Interviewer: The target is the bifunctional 3-phenylpropionate/cinnamic acid dioxygenase ferredoxin subunit from Pseudonocardiaceae: MIRLCSVDDIPAGEGLRVLAPTPLAVFQVEGEVFVIDDACSHQAASLSDGYLEGCWVECPLHEAFFSLRTGEPSGPPAKKPVRTYPAMVSDGAVYAEITVDAGVAAVDQVAVA

The starting antibody Fv has heavy (HC) and light (LC) chains, each numbered sequentially: VH: QVQLQESGPGLVKPSETLSLTCTVSGFSPNSYNVHWVRQAPGKGLEWLGVIFRTGSTDYNTPFTSRLTISVDTSKNQFSLKLSSVTAADTAVYYCARAFQSRFDHWGQGTLVTVSS VL: EIVLTQSPDFQSVTPKEKVTITCRASQSVIRRLHWYQQKPDQSPKLLIKHASTLDSGIPSRFSGSGSGTDFTLTINSLEAEDAATYYCQQGFSYPWTFGQGTKLEIK

Predicted structure:
């Protein structure tokens, strides 16, 4: 697990963008923390800039919602989920599991601790 | 001041293509998603589809094979084409601007009658 | 597809009375449920956004409540100009859908 931010850094009602090393969006809803990829599945919008409604975030470009729990879209046109990361709070900080792809990718595919 | 205005022929023959234009002012077509909604006489509102500010579209399932929504940003115009029309396509057609999942501005609507 | 069911379909009401219209969604739409008023030969007009927030310029006699699947539009002390058809609309999941409408008439 790697440390992303302080819980107190997470804005009420919106997300915090954290680079680790790819852009991630960190949310807090009713004391529970969530970590997802920051890029909307079309990669044109930042989900940390999206509008929260409960445990859903609205993509600002497509008016489509993604579950903070599962990354699944509320329906078309967003067909691909966004990646979610297991997260926890310890000593007032947010930690997340950022797994490294074991794929055949080039050397510049970045592993996170 | 945000305005949307639909225009096009009021009468279309069965099997032909219904073609409408929505001219907008007070906002850029690149900044908002625009939707089309219709209402058959004496009936409720039916969502047809959307063109996103990215240029992509999404259509309600019954219309996926017949409906085309497009935009000409240089003219501030959106277009709707519905092919192979029948009497069931007789309706008032609206274009509407969406923001945060709701329609904040509507055109005045234009009645299209499908009749021989 | 999320089906929105309004109740009642029609109501004849006396001025100054309280009117309650309900909208039930077939699955949760969270708070992305909106209400519109449509007078004869006019386009719809946004009244209530995000379940309970009045749109700009809407009289305070209108109010909305609910979340998830059960929503209510209330008109406190009905006025003659409130005779219209009212629609709920969800914007949580495509295709976006409307309720079938509730027509209010003045006795």
């Amino acid at each position: 697990m790697i440390r992303l931010c302080s819980v107190d850094d997470i804005p009420a009602g919106e997300g915090l963008r954290v680079l680790a090393p790819t852009p991630l969006a960190v949310f807090q809803v009713e004391g529970e923390v969530f970590v997802i990829d920051d890029a909307c599945s079309h990669q044109a919008a930042s989900l940390s800039d999206g509008y929260l409604e409960g445990c859903w975030v609205e993509c600002p470009l497509h008016e489509a919602f993604f579950s903070l729990r599962t990354g699944e879209p509320s329906g078309p046109p967003a067909k691909k989920p966004v990646r979610t990361y297991p997260a926890m709070v310890s000593d007032g900080a947010v930690y997340a599991e950022i797994t490294v792809d074991a794929g055949v990718a080039a050397v510049d595919q970045v592993a996170v601790a | 001041q945000v305005q949307l205005q639909e225009s096009g022929p009021g009468l279309v023959k069965p099997s032909e293509t219904l073609s409408l234009t929505c001219t907008v002012s007070g906002f850029s077509p690149n900044s908002y998603n625009v939707h089309w909604v219709r209402q058959a006489p004496g009936k409720g509102l039916e969502w047809l589809g959307v063109i996103f500010r990215t240029g992509s579209t999404d259509y309600n399932t019954p219309f996926t094979s017949r409906l085309t929504i497009s935009v000409d940003t240089s003219k501030n115009q959106f277009s709707l084409k519905l092919s192979s029309v029948t009497a069931a396509d007789t309706a008032v057609y609206y274009c509407a601007r969406a923001f945060q999942s709701r329609f904040d501005h509507w055109g005045q609507g234009t009645l299209v009658t499908v009749s021989s | 597809e999320i089906v929105l069911t309004q109740s009642p379909d029609f109501q004849s009401v006396t001025p100054k009375e309280k009117v309650t219209i309900t909208c039930r969604a077939s699955q949760s739409v969270i708070r992305r449920l909106h209400w519109y008023q449509q007078k004869p030969d006019q386009s719809p007009k946004l009244l209530i956004k995000h379940a309970s927030t009045l749109d700009s310029g809407i009289p305070s006699r209108f109010s909305g409540s609910g979340s998830g699947t059960d929503f209510t539009l209330t008109i406190n002390s009905l006025e003659a100009e409130d005779a219209a058809t009212y629609y709920c609309q969800q914007g949580f999941s495509y295709p976006w859908t409307f309720g079938q409408g509730t027509k209010l008439e003045i006795k």

Designer: Every structure and outcome here is a computed prediction, not a laboratory measurement.

Interviewer: With LC I30Y, would the binder hold the target more firmly?

Designer: No, far less firmly, by prediction. In CDR-L1, isoleucine rests against target E53, W56 and F65. The mutant cannot be placed reliably, so I can only infer that tyrosine is too bulky there. The starting design remains our reference.

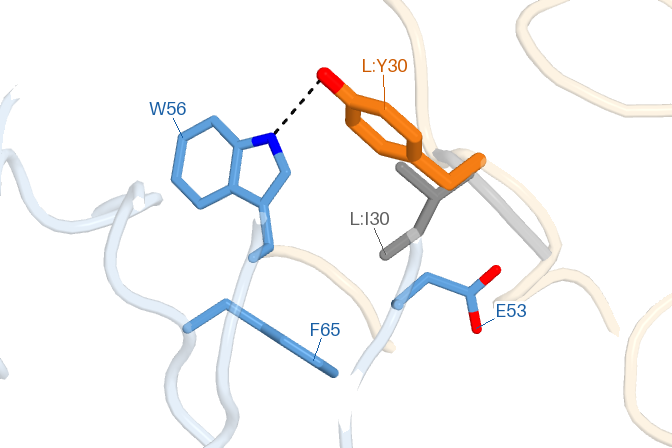
LC I30Y, with the old side chain gray, the new one orange, and target E53, W56 and F65 blue. Throughout, dashed lines are the polar contacts of just the one model drawn; only those that persist from model to model count as bonds in the text.

Interviewer: Up, down or flat: how does LC F92I affect binding?

Designer: Predicted binding goes sharply down. This CDR-L3 phenylalanine lies against target W56, F65 and S74, and its backbone hydrogen-bonds to S74. The mutant's pose is uncertain, but branched isoleucine probably cannot replace a flat ring among aromatic neighbors.

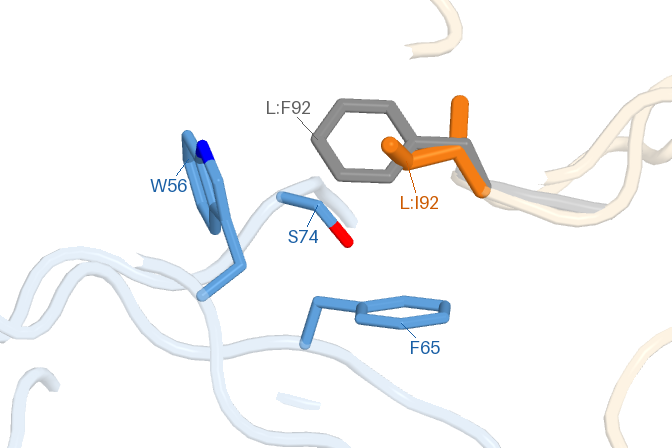
LC F92I, laid onto the reference pose, with target W56, F65 and S74.

Interviewer: Is binding diminished in the HC N33G mutant?

Designer: Yes, greatly, in the prediction. The CDR-H1 asparagine hydrogen-bonds to target E63 and the backbone of L61. Glycine has no side chain to do either and may loosen the loop, though no dependable structure confirms that.

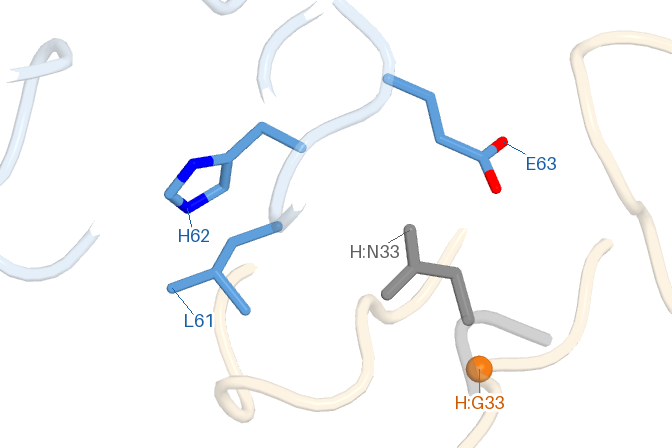
HC N33G beside target L61, H62 and E63.

Interviewer: Consider HC D58S/S101K with LC F92N. Does that raise, lower or preserve binding?

Designer: It lowers predicted binding steeply. HC D58, in CDR-H2, grazes target P76 and P77, while HC S101, in CDR-H3, grazes E58 and E63. Losing the LC F92 ring again is a plausible cause, but with three swaps and an unresolved pose, none can be singled out.

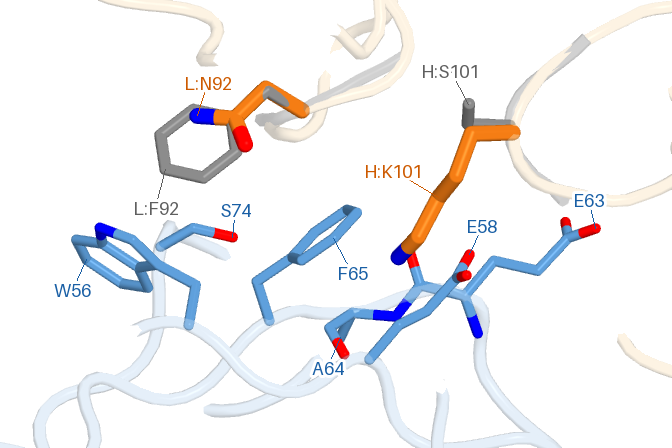
LC F92N and HC S101K, laid onto the reference pose, with target W56, E58, E63, A64, F65 and S74.

Interviewer: I only have budget for mutants that improve binding. Does LC G91D qualify?

Designer: It doesn't; expected binding goes down. This CDR-L3 glycine sits just within reach of target E63 and F65. Aspartate's placement is unclear, but it may crowd that space or repel the glutamate.

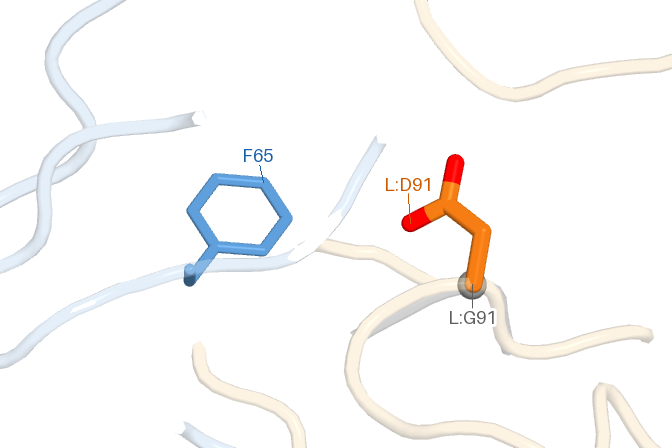
LC G91D beside target F65.

Interviewer: Is HC N33Y with LC R31K/Y94F a better binder than the reference?

Designer: No, it's predicted to be poorer. In the reference, LC R31 in CDR-L1 leans on target E53. LC Y94 in CDR-L3 meets target P76 and P77 and hydrogen-bonds to the H62 backbone. The swaps keep the positive charge but remove that tyrosine's hydroxyl and the HC N33 amide. Lost hydrogen bonds might matter, although the pose is uncertain and the effects cannot be separated.

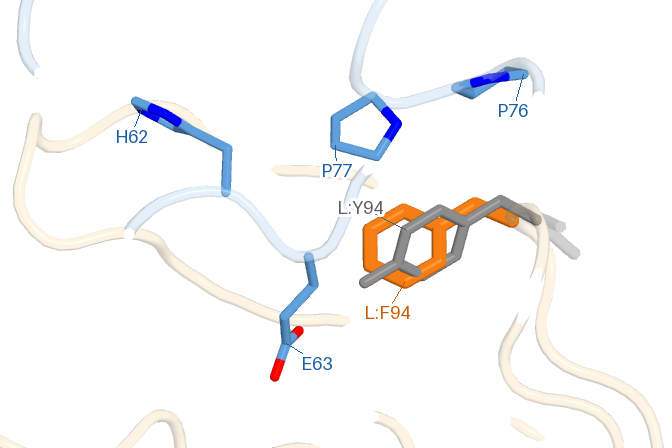
LC Y94F beside target H62, E63, P76 and P77.

Interviewer: Would LC R32H give a firmer hold?

Designer: No, a much weaker one is predicted. The CDR-L1 arginine forms salt bridges with target E53 and E58 and touches F65. Histidine is shorter, rigid and mostly neutral. Without a trustworthy pose, I can't say which difference matters.

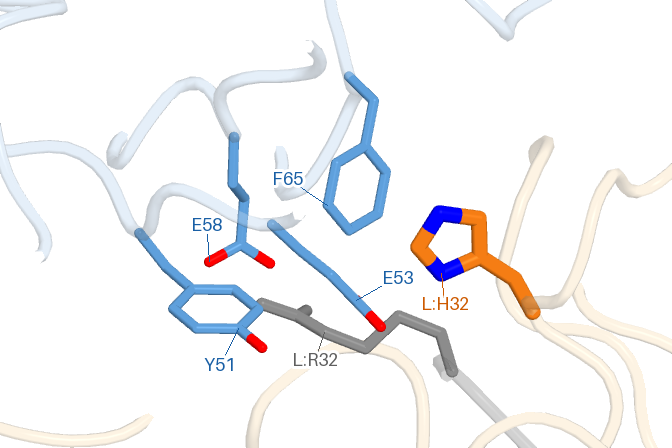
LC R32H beside target Y51, E53, E58 and F65.

Interviewer: Up, down or flat for LC F92A?

Designer: Far down, as modelled, and with no settled pose. A methyl group can hardly cover target W56 and F65. Every replacement of this phenylalanine fares badly, suggesting that the patch needs its ring.

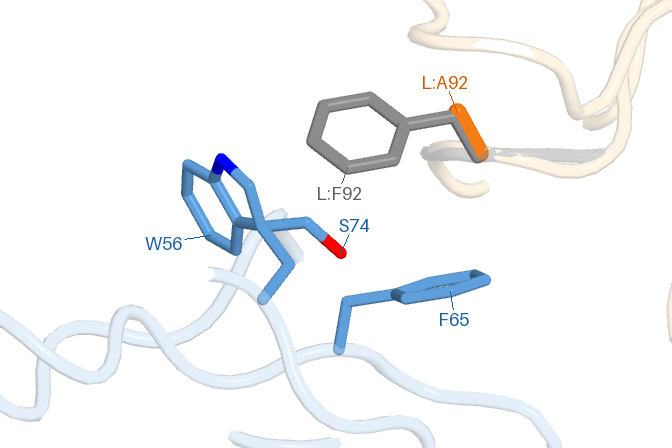
LC F92A, laid onto the reference pose, with target W56, F65 and S74.

Interviewer: Does HC Q100L diminish binding?

Designer: Yes, the predicted loss is large. This CDR-H3 glutamine bonds to target E63 through its own backbone, which leucine could also do. The mutant's geometry is unreliable, so the contacts leave this unexplained. The reference is still the starting design.

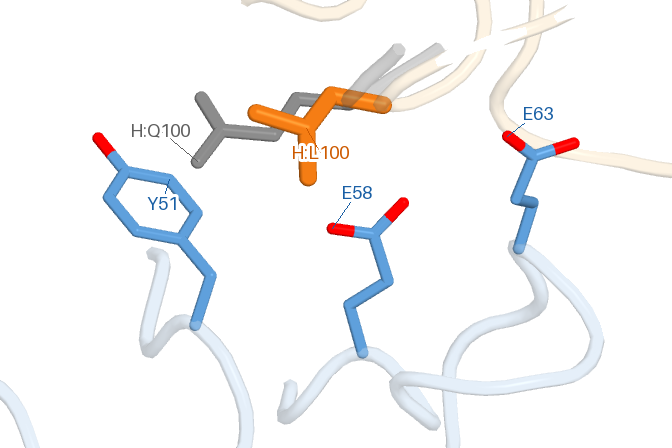
HC Q100L beside target Y51, E58 and E63.

Interviewer: Consider HC A98S. Is binding raised, lowered or preserved?

Designer: Raised greatly, by prediction, and this becomes the reference. The CDR-H3 alanine only brushes target E63, whereas serine hydrogen-bonds to it. The HC S101 backbone also gains bonds to target E58 and E63, and LC R32 settles against target E53. A small hydroxyl seems to satisfy the carboxylate while helping seat the loop.

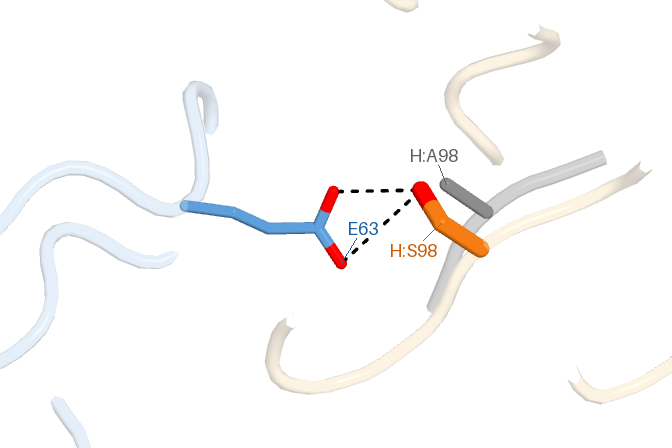
HC A98S beside target E63.

Interviewer: Does LC S93E earn a place in my budget?

Designer: It doesn't; computed binding falls sharply. The CDR-L3 serine hydrogen-bonds to the backbone of target S74, while glutamate merely skims S74 and G75, probably because it cannot donate that bond. The HC S101 backbone bond to target E58 also disappears, as does LC R32's packing against E53.

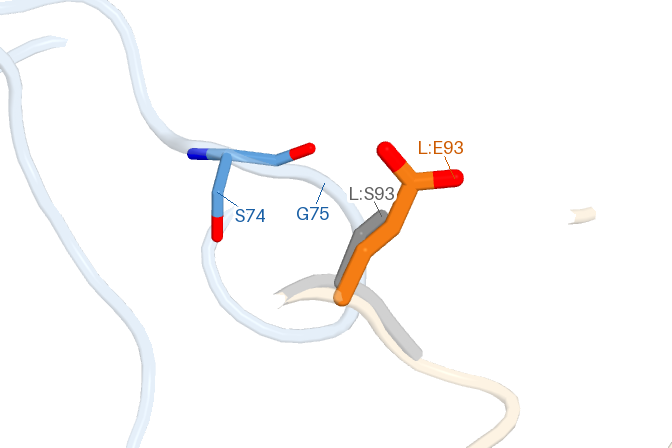
LC S93E beside target S74 and G75.

Interviewer: Is the LC R32V mutant a better binder than the reference?

Designer: Yes, it's predicted to be better, and it carries forward. Valine gives up both salt bridges but stays against target F65. HC S101 gains hydrogen bonds to target E58 and the E63 backbone, and LC H50 meets target Y51, though LC I30 loses F65. So the charge appears dispensable here. Compact, nonpolar valine may fit where histidine's polar ring does not, although the histidine mutant also lacks HC A98S.

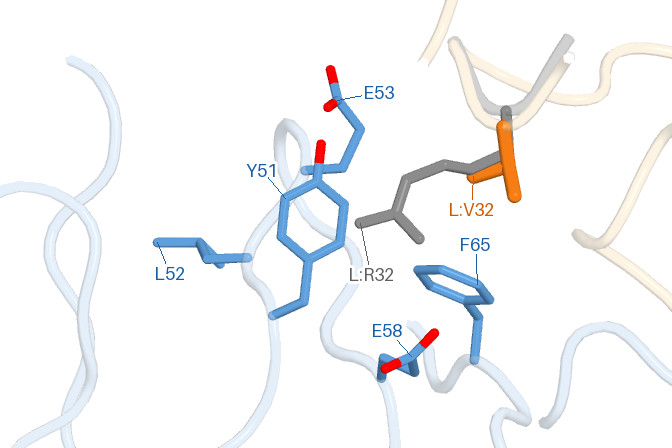
LC R32V beside target Y51, L52, E53, E58 and F65.

Interviewer: With LC W96R, would the binder hold on more firmly?

Designer: Yes, more firmly in the prediction, making it the new reference. The CDR-L3 tryptophan lies against target E63; arginine hydrogen-bonds to that residue's backbone, and its charge may suit the acidic surroundings. LC I30 regains target F65. The improvement comes despite E63 losing bonds to HC N33 and the backbones of HC F99 and S101.

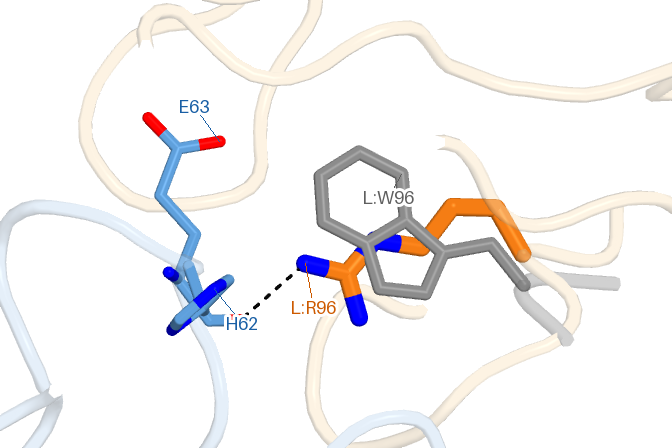
LC W96R beside target H62 and E63.

Interviewer: Up, down or flat for HC T54D/D58L/F99L?

Designer: Predicted binding goes up, and all three swaps are kept. In CDR-H2, position 54 stays against target L61, while position 58 shifts from target P77 to P76. In CDR-H3, position 99 remains marginal to target E63. Leucine may suit the nonpolar prolines better than aspartate does, but no swap can be credited alone.

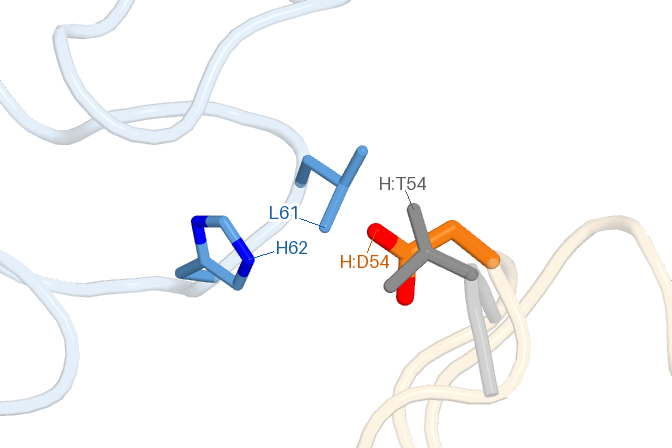
HC T54D beside target L61 and H62.

Interviewer: Is binding diminished with HC S101Y?

Designer: Yes, severely, as modelled. In this reference, serine hardly contacts target E58 and E63. Tyrosine presses against target Y51, E58 and F65, while LC I30 loses F65. The ring probably intrudes on existing packing, so added contact need not help.

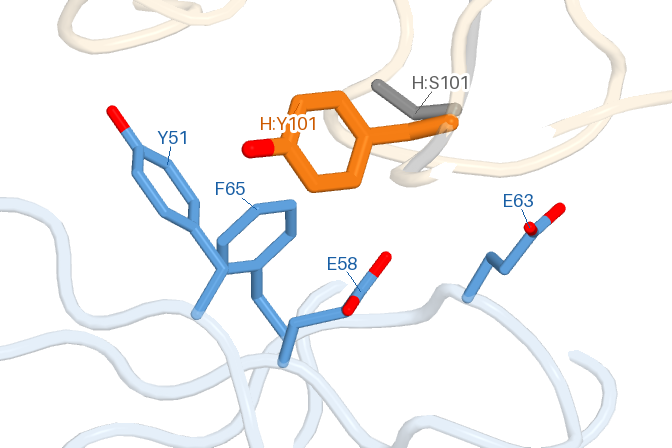
HC S101Y beside target Y51, E58, E63 and F65.

Interviewer: Which design comes out best overall?

Designer: The one carrying HC T54D/D58L/A98S/F99L and LC R32V/W96R. It has a confidently modelled interface and is predicted to bind far better than the start: VH: QVQLQESGPGLVKPSETLSLTCTVSGFSPNSYNVHWVRQAPGKGLEWLGVIFRDGSTLYNTPFTSRLTISVDTSKNQFSLKLSSVTAADTAVYYCARSLQSRFDHWGQGTLVTVSS VL: EIVLTQSPDFQSVTPKEKVTITCRASQSVIRVLHWYQQKPDQSPKLLIKHASTLDSGIPSRFSGSGSGTDFTLTINSLEAEDAATYYCQQGFSYPRTFGQGTKLEIK

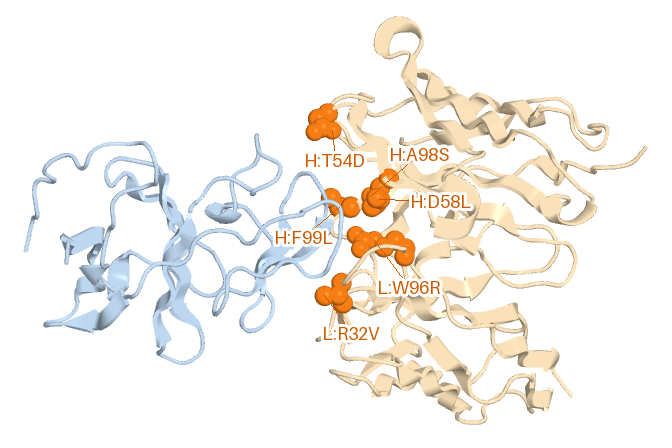
The whole final complex, with the target pale blue, the binder pale orange, and side chains that differ from the start as orange spheres.

Interviewer: What does this target want from a binder?

Designer: The predictions favor covering target W56 and F65 with an aromatic ring at LC 92 and compact hydrophobic side chains at LC 30 and 32. Around target E63, they favor hydrogen-bond donors, namely serine at HC 98 and arginine at LC 96, with glutamine retained at HC 100.

Polar side chains at HC N33, LC Y94 and LC S93 engage the target backbone at L61, H62 and S74, respectively. HC F52, HC L58 and LC Y94 supply nonpolar surface for target P76 and P77, though no mutant isolates their contributions.

The predictions disfavor tyrosine's bulk at LC 30 or HC 101, acids at LC 91 or 93, histidine at LC 32, and stripping away the HC N33 side chain or the LC F92 ring.